# Side chains along the sheet edge of SecB

A lone histidine sits among leucines at one end of a binding site on SecB, the bacterial protein-export chaperone. Beside it runs an exposed β-strand, which a 68-residue minibinder is modelled to pair with. Every structure described here, and every gain, loss or neutral effect, is a computational estimate rather than a measurement.

Target sequence: MTDANGAPAEAAPQIRMQVLAQYVRDMSFENMVAQKGLQGGDVQPDIQVQVSLDARKRSVEHQYEVITKFKVTSKNKSGSAETLFLLELDYGGIFHVENVPEDQLHPFLLIECPRLLFPFVRRIISDVTRDGGFPPLNVDTVDFLALYRMELARRAEAQKAAQPVQ

Starting binder: QPAAFEVEFDENGQPVYRYVMVFRLAQDANGRLVFVERIDMTLEEYERAEAERERRRLERRGRRRGRR

Predicted starting complex, target first:
């Protein structure tokens, strides 16, 4: 709002978000190919990723911790389906979030905050897999809004199932 | 109605508002990660799975250090 439009328009405080800290909270990479000398032949990687979004309110007012957890498993589709590598990354951030309407705080923490952290997660996963001697795993777009909407639908369905027998 | 944070209790018995979502993605032929399934968990189930993951991780590290 500017004075160029006349009287000040201080109707509502603007949403304020600031990233206070980011960090690898924990990480493990296990290169089974190098450790076990897996046999030659056609290797056809099958990549599975489990994504967990874990948000919690901190004791400091307006502060929240959001941790994105990625468990990346690569298995060979050919032969015995042996694991090629396992990468586990817990990447988190501390956020100051202020002036967000109460009904919008939850999606803000589970969509916008993970979205801000994801470029760093993407780089780490790509670098670690490449340094492990594998084709770099480029975790393309993760649609955190779509994931959040799927979870809302799941919770709504669970609430219906908890009601009296139909 | 929008989902709410689930209540968890900290080491002092105070409520901590927490929310967890778990999904599985897979890499397609073009190298992109695509949605496969939602992993349906209560917060209690999630915490149990995380503790088991950590336990398995420590066992793998111990095995590589010469199986102490």

The binder's second strand, Y17 to Q27, runs antiparallel to target residues I47 to K57. Its N-terminal loop rests against the histidine, target H106, and its helix lays arginines across an acidic face of the target's sheet. Each variant is made from the baseline, the best design up to that point, and compared with it. Residues belong to the binder unless marked as the target's.

## The pairing strand and the helix

F23->V with R53->M and R57->P is likely a large setback. In the baseline, F23 leans on target L147, while the two arginines form salt bridges among target D26, E88 and D90. The variant cannot be placed reliably on SecB. A smaller hydrophobic group, two lost charges and a proline within the helix could each contribute.

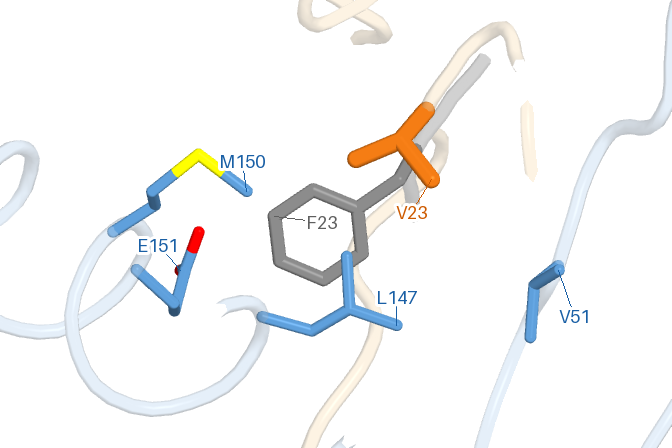
F23->V near target V51, L147 and M150, with the old side chain gray, the new one orange and the target's residues blue. The close-ups each come from a single predicted structure, whose polar contacts are dashed; some don't hold up in repeat predictions, and the text doesn't count them.

According to the prediction, combining A26->I, M41->W and R60->K makes the binder worse at holding the target. Of the original residues, only R60 is well engaged, pairing with target E30 and E88. Lysine keeps the charge but lacks arginine's broad hydrogen-bonding head. That may matter, though no dependable bound arrangement emerges, and the two bulkier side chains may share the blame.

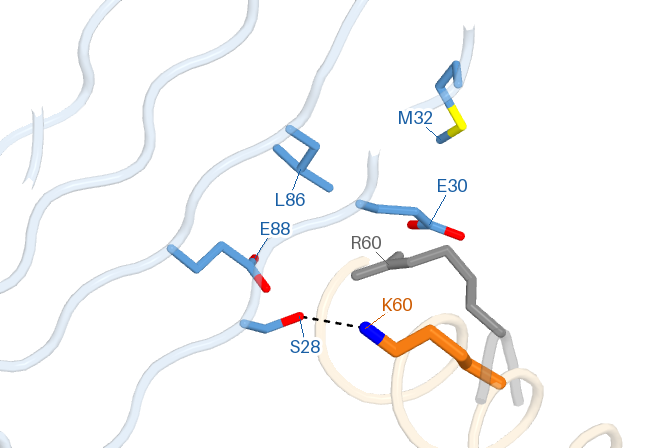
R60->K beside target S28, E30 and E88.

Together, Y17->E, F23->I and L25->E are expected to weaken the complex greatly. All three positions hydrogen-bond to the target strand through their backbones, and they lie against target K57, L147 and V51, respectively. The variant's position is uncertain. Glutamate is a poor strand former, and at position 25 it plausibly forces a charge into nonpolar surroundings.

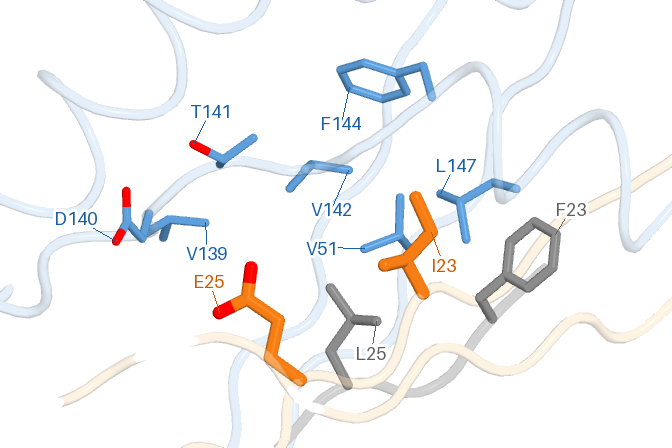
F23->I and L25->E, laid onto the earlier design's pose, near target V51, V142 and L147.

With M21->R, L33->S and R53->P, affinity probably sinks far below the baseline. M21 nestles among target L53, L110, Y148 and E151, and L33 covers target V49 and V139. No convincing complex is modelled for the variant. Charge in a largely hydrophobic pocket, a lost nonpolar contact and a helix-breaking proline in place of a salt-bridging arginine are all reasonable suspects.

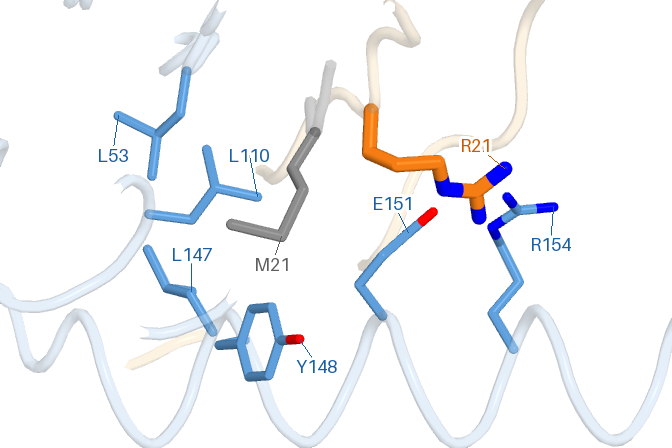
M21->R, superimposed on the earlier design's pose, among target L53, L110, Y148 and E151.

## The third strand and the strand edge

F35->A is likely a large improvement, and it becomes the baseline. Alanine still touches target M150, as the ring did. Elsewhere, V22 gains contact with target S52, L25 with target V49, and Q27 with the backbone of target N138, while the salt bridges from D40 to target R154 and from R53 to target E88 disappear. Removing the bulky ring may let the pairing strand settle more closely.

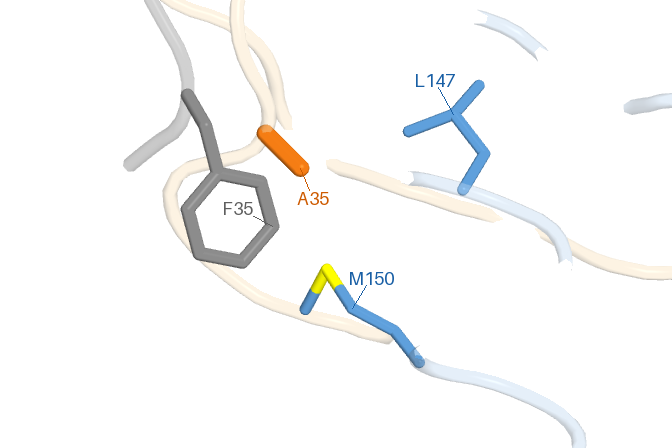
F35->A next to target L147 and M150.

R24->Q is predicted to make the binder no better or worse at holding the target. Arginine only grazes target V49 and Q50, whereas glutamine hydrogen-bonds to the backbone of target V49. Such a bond may do little more than replace one with water, and the change is not kept.

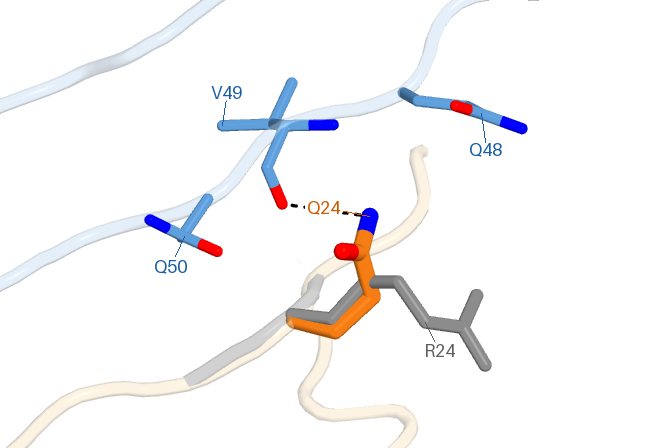
R24->Q alongside target Q48, V49 and Q50.

The combination of V20->L, Q27->L and R53->E is expected to strengthen the complex, and all three changes are carried forward. Position 27 trades its hydrogen bond to target N138 for backbone pairing with target I47 and contact with target I47, V49, L137 and V139, a nonpolar cluster well suited to leucine. L20 stays against target D54 and adds a backbone hydrogen bond to target R155. E53 looks less comfortable, giving up a salt bridge to target D90 and sitting near the like charge of target E88. Meanwhile, A3 regains a hydrogen bond to target H106, and E6 a salt bridge to target R155. L27 is an attractive explanation, but no variant isolates it.

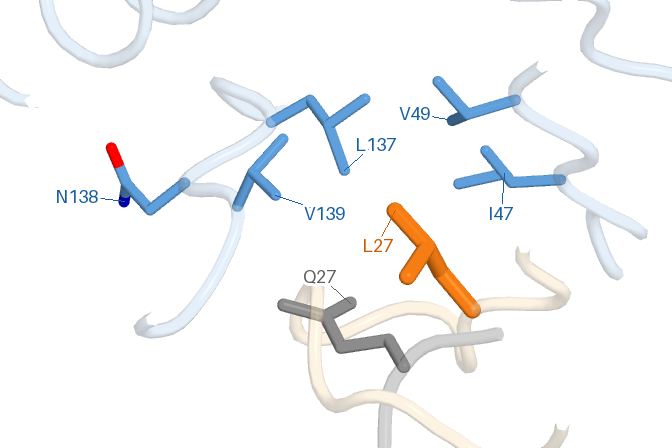
Q27->L among target I47, V49, L137 and V139.

## The loops and the charged rim

The affinity of the F5->Q, G31->Y and R64->T variant probably falls far below the baseline. F5 lies in a broad pocket formed by target A55, R56, K57, Y64, H106 and L109, where glutamine makes no lasting contact. T64 likewise loses the arginine's links to target E30 and Q35. Y31 reaches target I47 and L137 but forfeits glycine's backbone bond to target D140. The anchors at A3 and E6 also go, suggesting that the N-terminal segment comes loose.

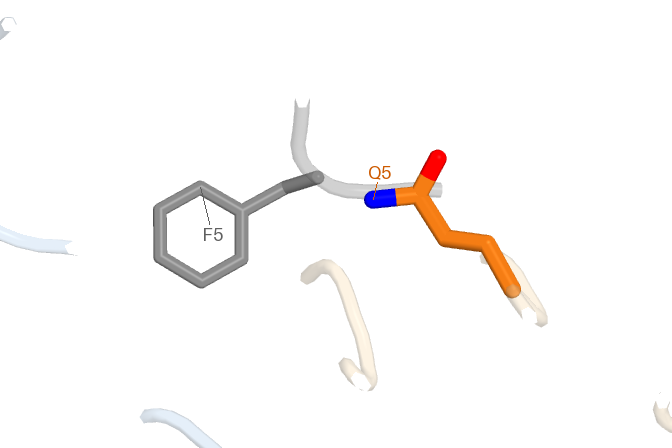
F5->Q, with the old binder laid onto the new pose and no target residue near enough to draw.

E6->R with R18->K and E50->M is likely a major setback. Reversing the charge at position 6 removes the salt bridge to target R155. K18 loses the pairing with target D54 yet stays near the positive target R56, and M50 merely touches target K69 where glutamate paired with both target K69 and K71. Charge matching thus suffers in three places, and F5 also loses part of its pocket.

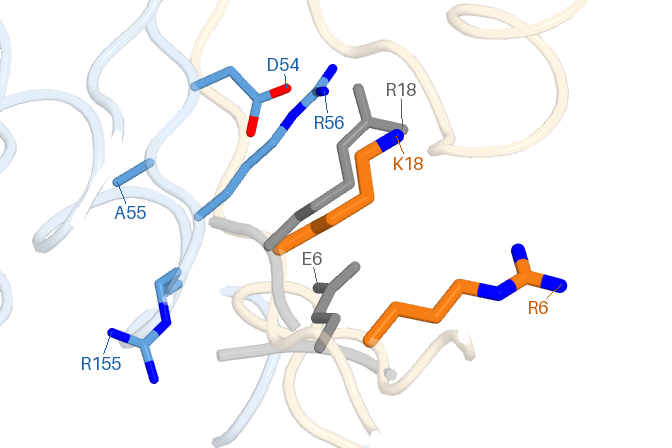
R18->K and E6->R with target D54, R56 and R155.

According to the prediction, D40->P leaves the binder worse at holding the target. Neither residue keeps a steady contact with SecB here, so the contacts do not explain the result. Proline may strain the binder's own loop.

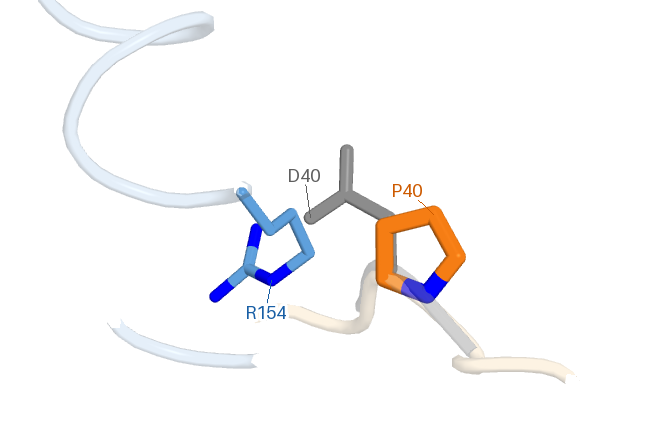
D40->P and target R154.

A3->D, L25->F and N30->D together are expected to leave the strength of the complex about unchanged, and the baseline stands. F25 preserves the backbone pairing with target V49 and extends its reach from target V51 to V142 and L147. D3 retains the backbone bond to target H106, and position 30 still only brushes target N138. Position 25 appears to have room for a larger hydrophobic group, with no net benefit in this company.

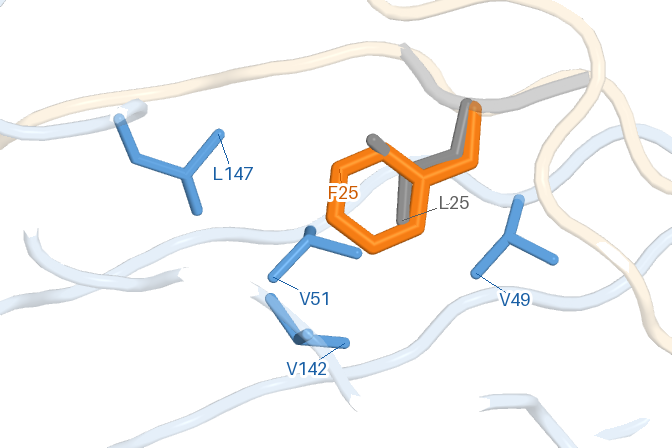
L25->F among target V49, V51, V142 and L147.

With P2->N, A29->M and G31->D, affinity probably drops below the baseline. Position 2 is marginal before and after, but M29 loses alanine's contact with target P45. D31 keeps the backbone bond to target D140 and adds contacts with target L137 and N138, while L27 parts from target V139. A shifted turn may cost more than the new contacts return.

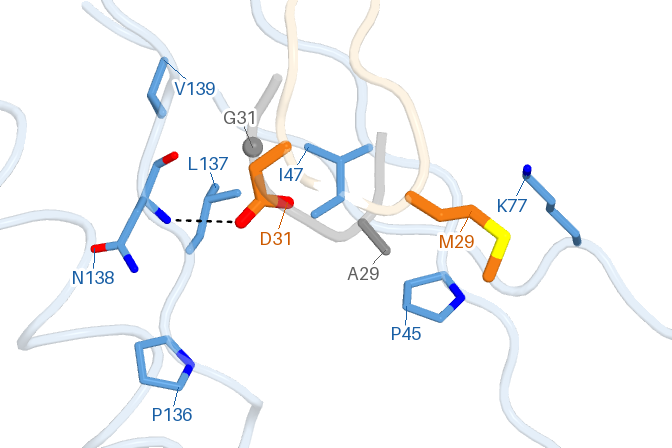
G31->D and A29->M near target P45, L137, N138 and V139.

## Positions around the target's helices

R18->V with Y19->Q and R64->A is likely a severe setback. Y19 pairs with the backbone of target A55 and rests against target H106, L110 and R155, hydrogen-bonding to the last. Glutamine bonds to target D54 and H106 instead, but loses that strand pairing and offers no aromatic surface. V18 and A64 also surrender the salt bridges to target D54 and E30, so the cost may be spread across the interface.

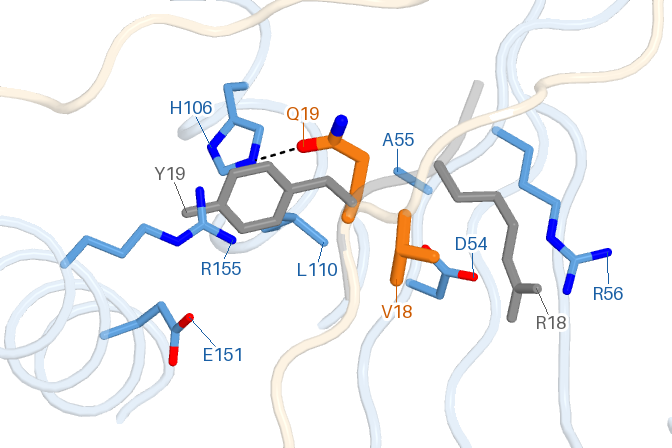
Y19->Q and R18->V with target D54, A55, H106, L110 and R155.

The prediction is that A26->I, V36->W and I39->N make the binder much worse at holding the target. Tryptophan extends valine's contact with target M150 to A146 and L147, I26 remains peripheral, and N39 all but leaves target Q50. R38 loses its salt bridge to target E151, and L20 its bond to target R155. As at position 35, bulk beside this target helix may disturb the seating, although the three changes cannot be separated.

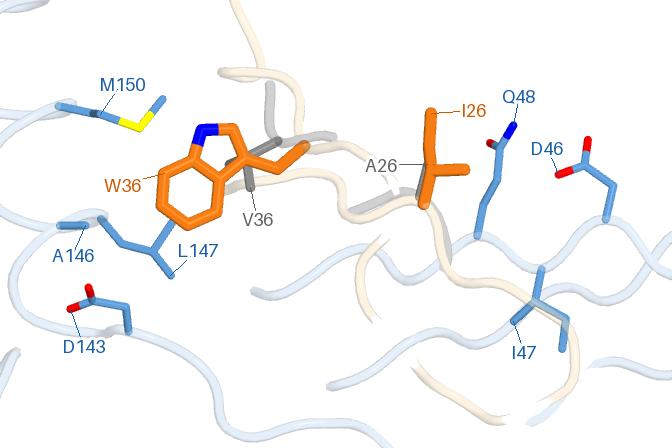
V36->W and A26->I near target I47, Q48, A146, L147 and M150.

Q1->R, E6->K and G31->Q are together expected to weaken the complex sharply. R1 scarcely reaches SecB, and Q31 exchanges the backbone bond to target D140 for bonds to the backbone of target P136 and N138. K6 loses the salt bridge to target R155, and contacts at A3 and F5 fall away, just as in the E6->R variant. The repetition suggests that a positive charge here unsettles the N-terminal segment.

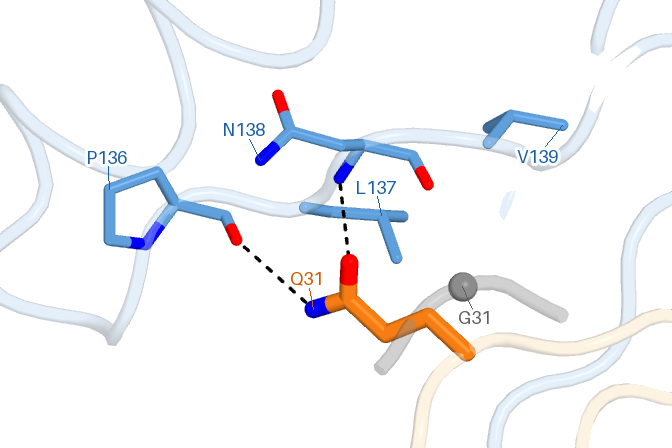
G31->Q beside target P136, L137 and N138.

The R18->A, R38->T and L43->P variant's affinity probably lies far below the baseline. Alanine cannot form the salt bridge to target D54, and T38 touches target M150 in place of arginine's pairing with target E151. Position 43 has no stable contact with SecB either way, so any effect of the proline presumably acts through the binder's helix. The anchors at A3 and E6 are again lost.

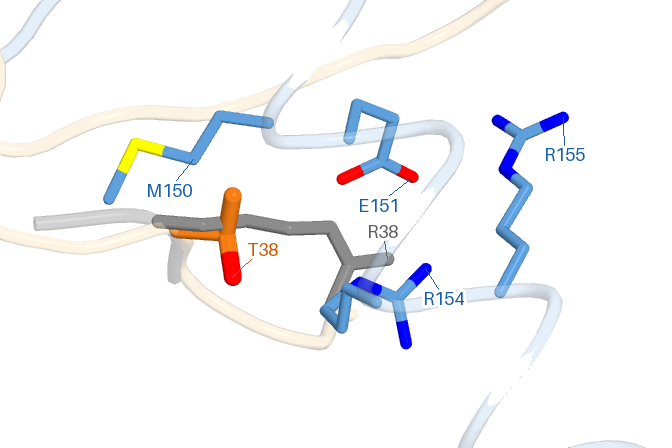
R38->T with target M150, E151, R154 and R155.

## The whole interface

The best design carries F35->A, V20->L, Q27->L and R53->E, and is predicted to bind far better than the starting binder.

Final binder: QPAAFEVEFDENGQPVYRYLMVFRLALDANGRLVAVERIDMTLEEYERAEAEEERRRLERRGRRRGRR

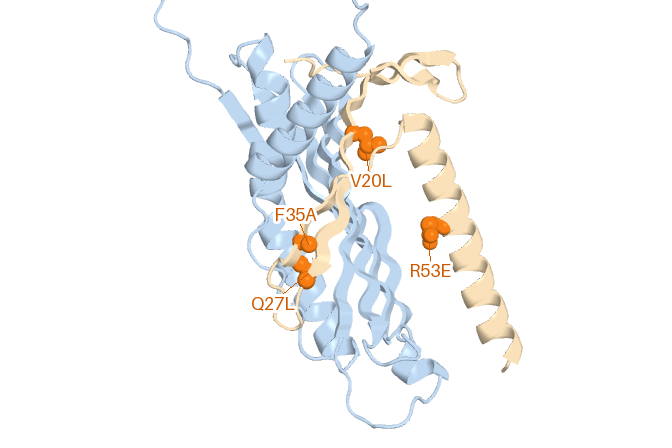
The final complex, with SecB pale blue, the binder pale orange and the side chains that differ from the start as orange spheres.

The predictions favor a continuous strand paired with target I47 to K57, presenting aromatic or aliphatic side chains at Y19, M21, F23, L25 and L27, with F5 filling the pocket beside target H106. Near target M150 they favor small side chains: alanine at position 35 is the only gain traced to a single change, and valine at 36 fits the same pattern.

Around this core, the favored design matches charges, pairing E6 with target R155, R18 with target D54, R38 with target E151, E50 with target K69 and K71, and the helical arginines with target E30 and E88. Most of this evidence comes from combined changes, so individual roles remain inferred. With that caution, the predictions argue against polar or charged replacements in the hydrophobic core, positive charge at position 6, bulky residues in the turn at 29 and 31, and proline in the helix or at position 40.